Engineer: The target is a putative Holliday junction resolvase from a viral metagenome.

Target sequence: MASKYSQGRAFEWKVRDDLRSKGYDVGRTAGSKSPIDLFAVPRTGTGLLFVQCKLGSMSKAEKIVFYQFSTRAGADCLLATRRKEGRKYVIVYERIVFTGEAVECKISGRLTGPSKM

Starting binder: QESKAEQRRRVRQLKAAKRVLLNLAKFVVEDDVSEEMQKALADMKRVVRKIDENPDSGAAEELLREARRVKIRFLQVLFGYDPKEEAALKALQ

Co-folded model of the target and the binder:
Amino acid sequence: MASKYSQGRAFEWKVRDDLRSKGYDVGRTAGSKSPIDLFAVPRTGTGLLFVQCKLGSMSKAEKIVFYQFSTRAGADCLLATRRKEGRKYVIVYERIVFTGEAVECKISGRLTGPSKM
Amino acid sequence: QESKAEQRRRVRQLKAAKRVLLNLAKFVVEDDVSEEMQKALADMKRVVRKIDENPDSGAAEELLREARRVKIRFLQVLFGYDPKEEAALKALQ
Repeated sequence: MASKYSQGRAFEWKVRDDLRSKGYDVGRTAGSKSPIDLFAVPRTGTGLLFVQCKLGSMSKAEKIVFYQFSTRAGADCLLATRRKEGRKYVIVYERIVFTGEAVECKISGRLTGPSKM
Repeated sequence: QESKAEQRRRVRQLKAAKRVLLNLAKFVVEDDVSEEMQKALADMKRVVRKIDENPDSGAAEELLREARRVKIRFLQVLFGYDPKEEAALKALQ
């Protein structure tokens, strides 16, 4: 039996573990100090990902703020959500661009984040 | 010549690593920063200097590893500190 708080934390951990399996070192952020849930650094190469994990949706305005924050650090701006496929959920990664649009992408463990897919 | 293409790739990686460290340093105004943040910032600046002084591919692997370590540490300090996550991150060094 999982609380709503525990469900949100569990999804963050699943995203963290998935990114780690794909060649990233991943840290979780503490508390409400920033608009990101995770940062990820590829084990090879020089990239940086900032990640927000959402069980629901993110508004366009939120996406623009998240993009602006991420680009100050030179980080790729990644939204992790989930999509039901059959009886289970799969993680969906979307790269957010300057207009606030989000484009589905596949994660690679190479030199940089999702823009290299 | 296969190593010429590899040399160009490593030089590009060093430039990209430097750019990321410089971008991250812009998150910090030196006023009112903790001692821990001061050290993390100083470490990033030190690695930037090392990259500037060694721009070729000869030391690239070690410099890229150093850049990676200081980047992760800075992010950890900047976004908060989780003892469980710290132990995991240190094990990756």

Analyst: All structures and binding effects discussed here are computed predictions, not measurements.

Engineer: The first trial changes the binder's phenylalanine 79 to histidine and aspartate 82 to tyrosine. Phe79, on helix 3, rests against target Thr29, Ile36, Phe50 and Phe69, while loop residue Asp82 has no steady partner. What happens?

Analyst: The pair is predicted to diminish binding greatly, so the starting design remains the current lead. The variant cannot be placed reliably on the target. Polar histidine may suit that hydrophobic patch poorly, but either substitution could be responsible.

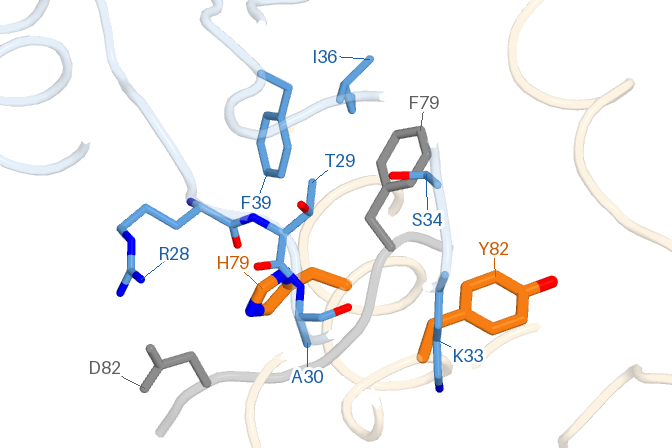
Phenylalanine 79 to histidine and aspartate 82 to tyrosine, overlaid on the earlier pose, with old side chains gray, new ones orange, and target residues including Arg28, Thr29 and Ile36 blue. Throughout, dashed lines are the polar contacts of just the one model drawn; some don't hold up in repeat predictions, and the text doesn't count them.

Engineer: What about leucine 24 to phenylalanine with alanine 88 to leucine? Leu24 on helix 1 meets target Leu48 and Ala73, and Ala88 on helix 4 grazes target Arg20.

Analyst: This is a far poorer predicted binder. Phe24 keeps the same partners and Leu88 finds none, so the contacts explain little. The ring may be too bulky there.

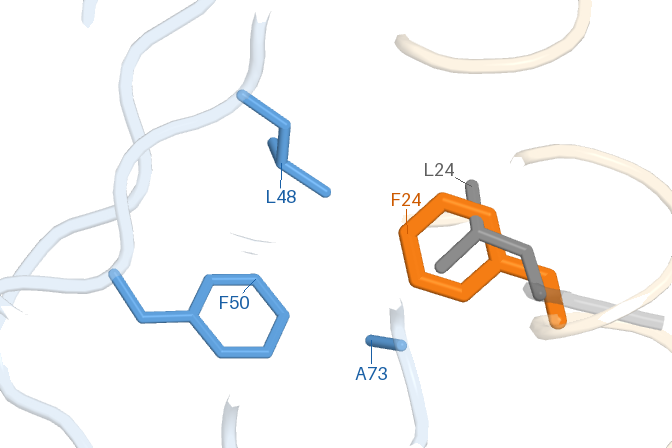
Leucine 24 to phenylalanine, beside target Leu48, Phe50 and Ala73.

Engineer: And valine 20 to glutamine with tyrosine 81 to valine? Val20 on helix 1 brushes target Thr46, Leu48 and Ala73, while loop residue Tyr81 just reaches target Ala30.

Analyst: Together they are expected to help, and both enter the current lead. Gln20 lies against target Leu48 and hydrogen-bonds to the target's Gly74 backbone, while Val81 skims target Arg28 and Ala30. Glutamine's longer reach may contribute, though its effect is not isolated.

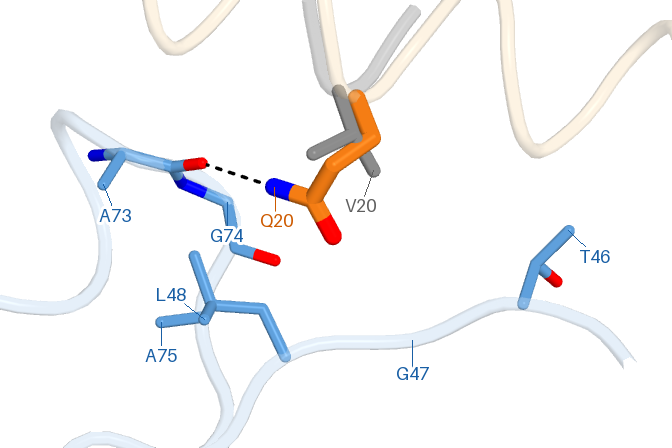
Valine 20 to glutamine, near target Leu48, Ala73 and Gly74.

Engineer: Next come phenylalanine 79 to tyrosine and glutamate 85 to phenylalanine. Phe79 occupies its hydrophobic patch, and Glu85 on helix 4 lightly touches target Arg28.

Analyst: These are expected to hurt badly. Tyr79 keeps target Thr29, Pro35 and Ile36 and adds Phe39, but loses Phe50 and Phe69. Binder Phe85 has no stable contact. Burying a hydroxyl may be costly, as may removing an acid near arginine.

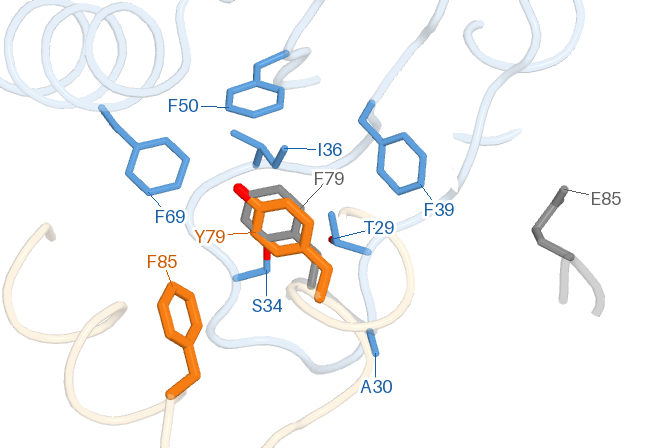
Phenylalanine 79 to tyrosine and glutamate 85 to phenylalanine, with target Ile36, Phe39, Phe50 and Phe69.

Engineer: How do lysine 71 to isoleucine and glutamate 86 to leucine fare? Lys71 on helix 3 contacts target Val41 and hydrogen-bonds to the target's Gly47 backbone. Glu86 on helix 4 has no regular partner.

Analyst: They are predicted to boost binding and are carried forward. Ile71 only grazes target Val41, and Leu86 stays unengaged. Binder Arg68 trades its salt bridge with target Asp25 for backbone hydrogen bonds to target Arg43 and Gly45, while binder Gln20 loses its hydrogen bond. The gain may be indirect, through a better fit against that target loop.

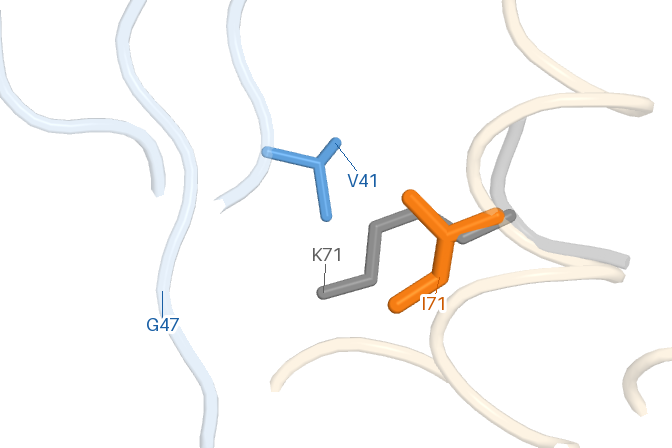
Lysine 71 to isoleucine, beside target Val41 and Gly47.

Engineer: What of glutamine 76 to methionine alone? Gln76, on helix 3, makes glancing contact with target Phe39.

Analyst: It gives a better predicted binder, now the current lead. Met76 still only brushes that ring, but binder Asp82 gains a salt bridge to target Arg9 and contact with Arg28, and binder Leu89 settles against target Gly27. Methionine may help seat the following loop and helix 4.

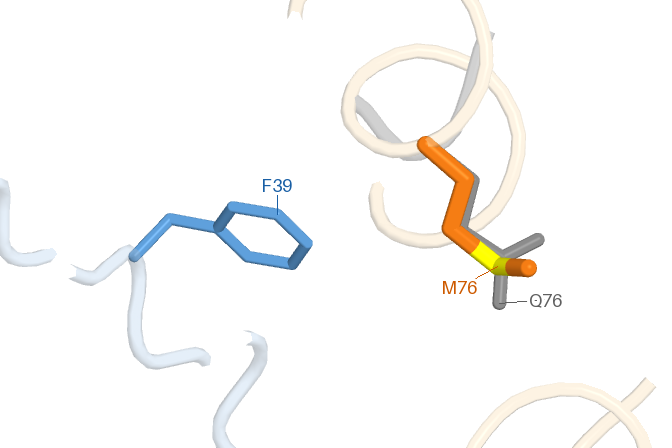
Glutamine 76 to methionine, next to target Phe39.

Engineer: And alanine 59 to lysine, in a binder loop with no lasting target contact?

Analyst: Predicted binding is essentially unchanged, so alanine stays. Lys59 also finds no partner, probably because it lies too far from the interface.

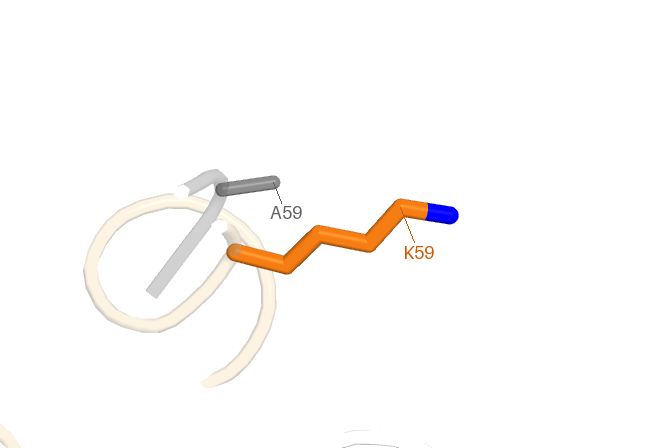
Alanine 59 to lysine, with no target residue close enough to draw.

Engineer: Now take aspartate 82 to leucine and glutamate 85 to isoleucine. In the current lead, Asp82 forms salt bridges with target Arg9 and Arg28, and Glu85 with target Arg16, Arg20 and Arg28.

Analyst: That is predicted to diminish binding sharply. Neither new residue holds a target contact. The arginine cluster apparently needs negative charge opposite it, which hydrocarbon side chains cannot supply.

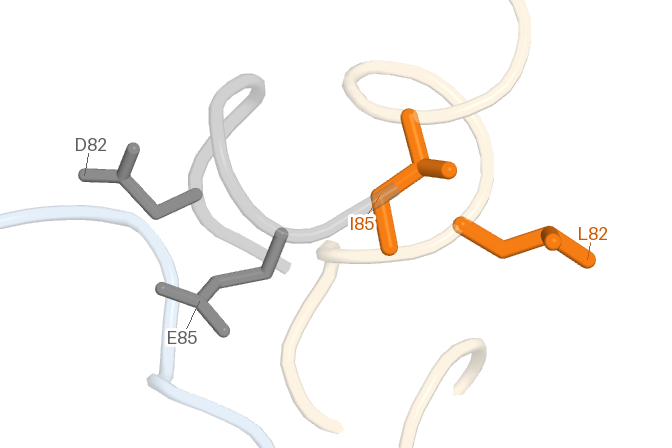
Aspartate 82 to leucine and glutamate 85 to isoleucine, with the old binder overlaid on the new pose and no target residue near enough to draw.

Engineer: What about glutamine 20 to valine with glutamate 85 to aspartate? Gln20 now touches target Leu48 and hydrogen-bonds to the target's Ala73 backbone, while Glu85 bridges the arginines.

Analyst: The result is a poorer predicted binder. Val20 makes only faint contact. Asp85 keeps salt bridges to target Arg16 and Arg20, but swaps the one with Arg28 for a backbone hydrogen bond. Both replacements are shorter, so lost reach at either site could explain it.

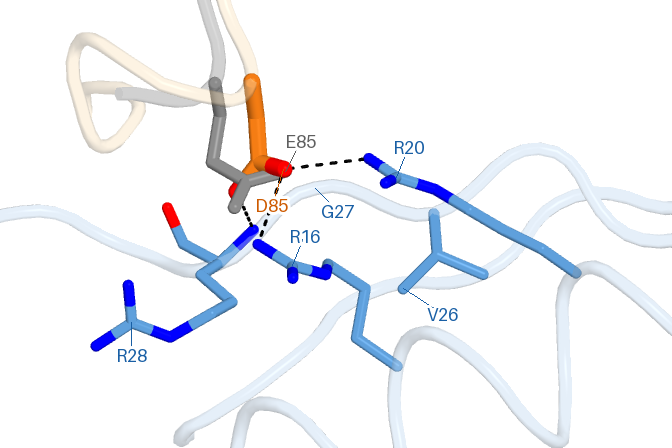
Glutamate 85 to aspartate, among target Arg16, Arg20 and Arg28.

Engineer: And asparagine 23 to alanine? Asn23 on helix 1 lies against target Gly74.

Analyst: Binding is expected to stay about level, and asparagine is retained. Ala23 merely skims target Arg72, Ala73 and Gly74, suggesting that the amide adds little.

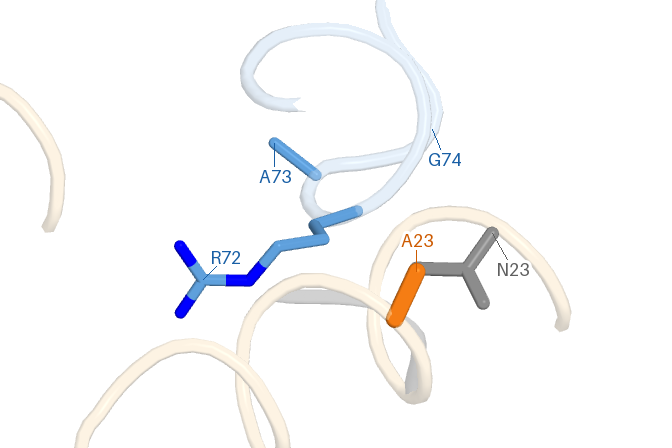
Asparagine 23 to alanine, near target Arg72, Ala73 and Gly74.

Engineer: What does leucine 75 to glycine do? Leu75 on helix 3 presses against target Phe39 and Phe50.

Analyst: It is expected to hurt greatly. Gly75 scarcely reaches target Phe39, and binder Leu24 loses target Ala73. Removing the side chain probably leaves a gap over the aromatic rings, and glycine may also loosen the helix.

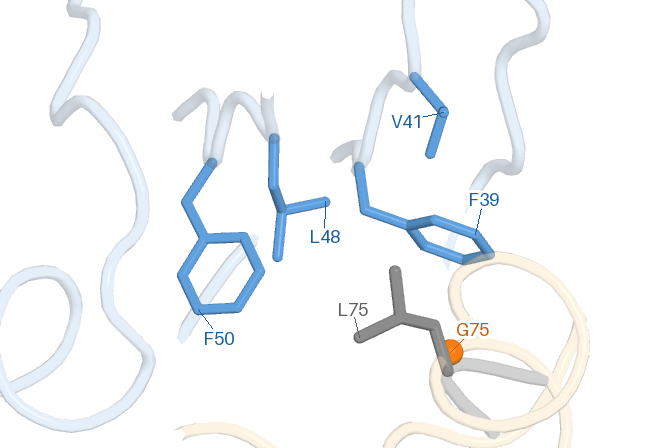
Leucine 75 to glycine, facing target Phe39, Val41, Leu48 and Phe50.

Engineer: Consider phenylalanine 79 to lysine with glutamate 85 to arginine. The old residues engage the target's hydrophobic patch and arginine cluster, respectively.

Analyst: This is a much poorer predicted binder. The pose shifts, Lys79 only grazes target Ala30, and Arg85 has no steady partner. Lost hydrophobic packing and repulsion between positive charges are both plausible causes.

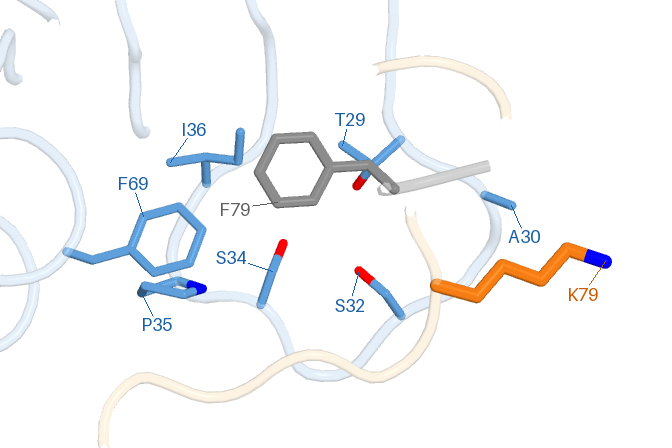
Phenylalanine 79 to lysine, with target Thr29, Ala30, Ile36 and Phe69.

Engineer: And isoleucine 71 to asparagine? Ile71 touches target Val41 only lightly.

Analyst: That is predicted to diminish binding. Asn71 brushes target Val41 and Gly47, and binder Arg68 loses contact with target Thr44. Position 71 may again act by influencing how Arg68 meets the target loop.

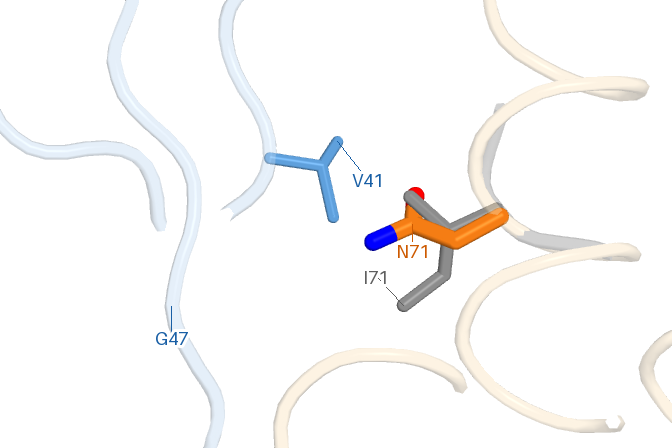
Isoleucine 71 to asparagine, beside target Val41 and Gly47.

Engineer: How about phenylalanine 27 to tryptophan with phenylalanine 79 to asparagine? Phe27 on helix 1 meets target Phe69, Arg72 and Ala73, while Phe79 covers target Thr29, Ile36, Phe50 and Phe69.

Analyst: The combination is expected to hurt severely. Trp27 loses target Arg72. Asn79 hydrogen-bonds to target Ser34 but gives up Ile36, Phe50 and Phe69. That polar bond probably cannot replace the ring's packing, although tryptophan may share the blame.

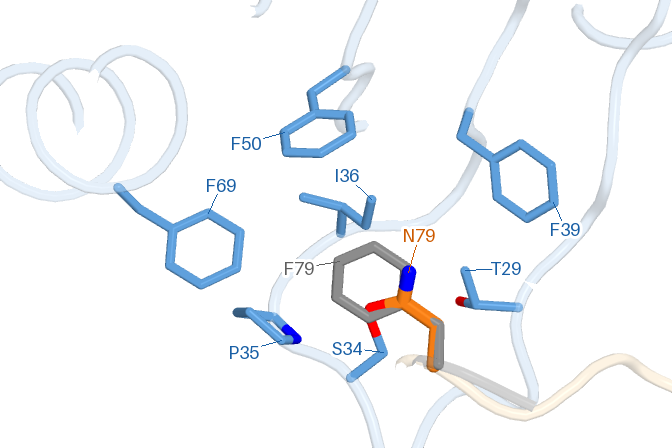
Phenylalanine 79 to asparagine, with target Thr29, Ser34, Ile36, Phe50 and Phe69.

Engineer: What about glutamine 20 to leucine, where Gln20 contacts target Leu48 and bonds to the target's Ala73 backbone?

Analyst: Predicted binding is about the same, so glutamine stays. Leu20 nestles against target Gly47, Leu48 and Gly74. The hydrogen bond seems dispensable if the side chain reaches far enough to pack.

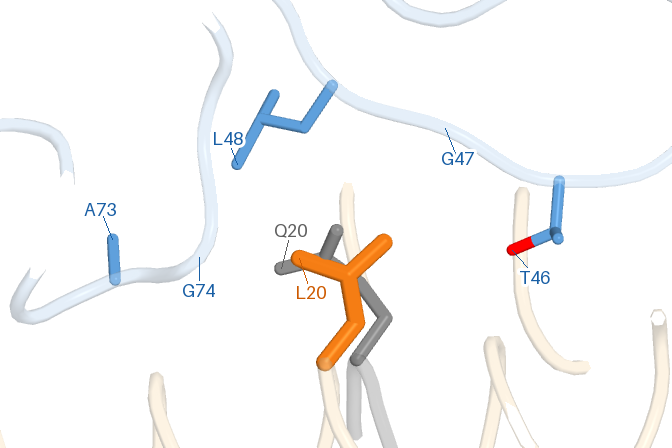
Glutamine 20 to leucine, near target Gly47, Leu48 and Gly74.

Engineer: Next are arginine 68 to serine and leucine 89 to serine. Arg68 on helix 3 lies along target Val41, Arg43 and Thr44 and bonds to the loop's backbone. Leu89 on helix 4 covers target Gly27.

Analyst: They make a poorer predicted binder. Ser68 retains only a backbone hydrogen bond, now to target Pro42, and Ser89 grazes target Arg20. Serine is probably too short to preserve the packing at one or both sites.

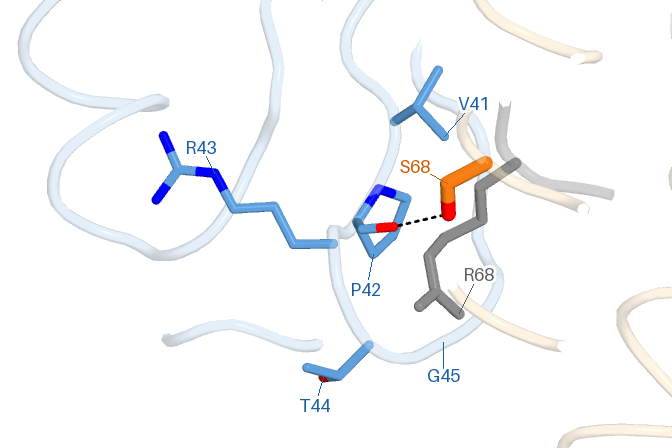
Arginine 68 to serine, alongside target Val41 through Gly45.

Engineer: And phenylalanine 27 to threonine with valine 81 to tyrosine? Phe27 spans target Phe69, Arg72 and Ala73, and Val81 now rests on target Phe39.

Analyst: These are predicted to diminish binding. Thr27 keeps only target Ala73, and Tyr81 leaves target Phe39 to brush Arg28 and Ala30. Binder Arg68 also loses its bonds to the target loop. Reduced hydrophobic contact at either substituted site could account for it.

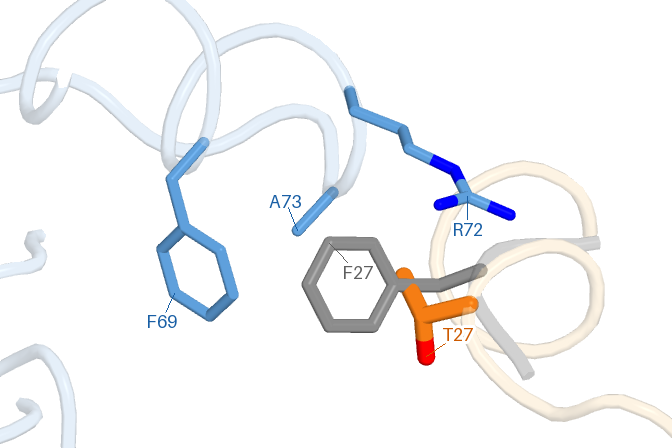
Phenylalanine 27 to threonine, facing target Phe69, Arg72 and Ala73.

Engineer: What follows from asparagine 23 to lysine and leucine 75 to proline? Asn23 touches target Gly74, and Leu75 target Phe39 and Phe50.

Analyst: They are expected to hurt a great deal. Lys23 still meets target Gly74, whereas Pro75 keeps target Phe39 but loses Phe50. Proline tends to disrupt helices, making it the likelier cause.

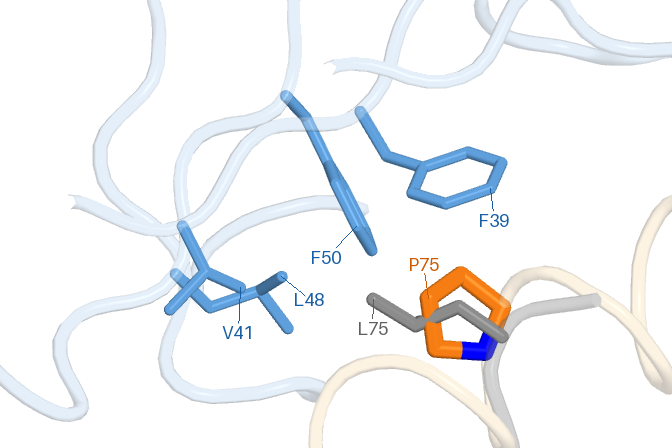
Leucine 75 to proline, facing target Phe39, Val41, Leu48 and Phe50.

Engineer: And glutamate 30 to proline with valine 81 to histidine? Loop residue Glu30 has no steady partner, while Val81 sits against target Phe39.

Analyst: This is a poorer predicted binder. Pro30 remains unengaged, and His81 exchanges target Phe39 for light contact with Arg28, Thr29 and Ala30. Binder Gly80 loses its backbone hydrogen bond to target Ala30. Histidine may fit this loop less well than compact valine, though proline could also contribute.

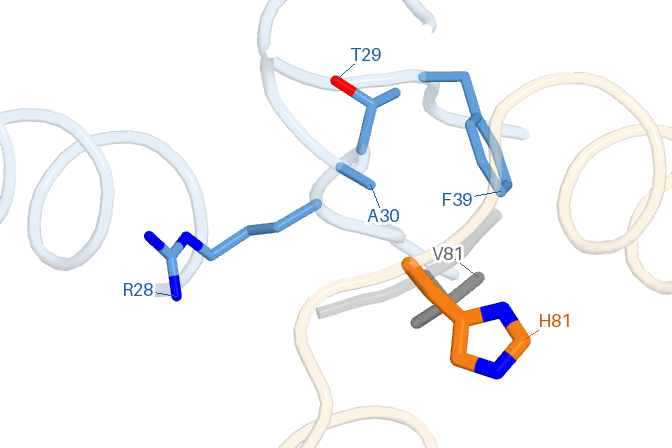
Valine 81 to histidine, near target Arg28, Thr29, Ala30 and Phe39.

Engineer: Which design comes out best overall?

Analyst: The current lead, a far better predicted binder than the start, with a confidently modelled interface. It carries valine 20 to glutamine, lysine 71 to isoleucine, glutamine 76 to methionine, tyrosine 81 to valine and glutamate 86 to leucine.

Final binder: QESKAEQRRRVRQLKAAKRQLLNLAKFVVEDDVSEEMQKALADMKRVVRKIDENPDSGAAEELLREARRVIIRFLMVLFGVDPKELAALKALQ

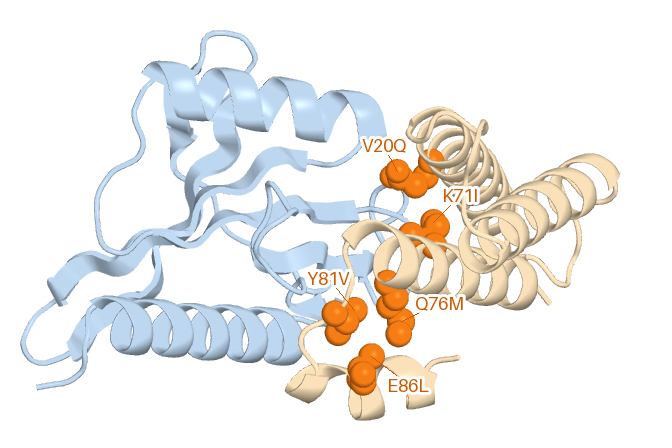
The whole final complex, with the target pale blue, the binder pale orange and side chains that differ from the start as orange spheres.

Engineer: So what does this target want from a binder?

Analyst: The predictions favor a hydrophobic center, with binder Leu24, Phe27, Ile72, Leu75 and Phe79 covering target Ile36, Phe39, Val41, Leu48, Phe50, Phe69 and Ala73. Beside it, they favor acids, binder Asp82 and Glu85, facing target Arg9, Arg16, Arg20 and Arg28.

Around the binder's edges, they prefer a long arginine at 68 along the target loop, isoleucine at 71, methionine at 76 and compact valine at 81. Position 20 accepts glutamine or leucine, while alanine at 23 and lysine at 59 make little difference.

The modelled outcomes argue against glycine or proline at 75, polar groups at 79, larger rings at 24 or 27, rings at 81, shortening 27 or 68, and removing or reversing the acidic charges. Most of those warnings rest on paired substitutions, so the evidence for individual side-chain preferences is firmest at 71, 75 and 76.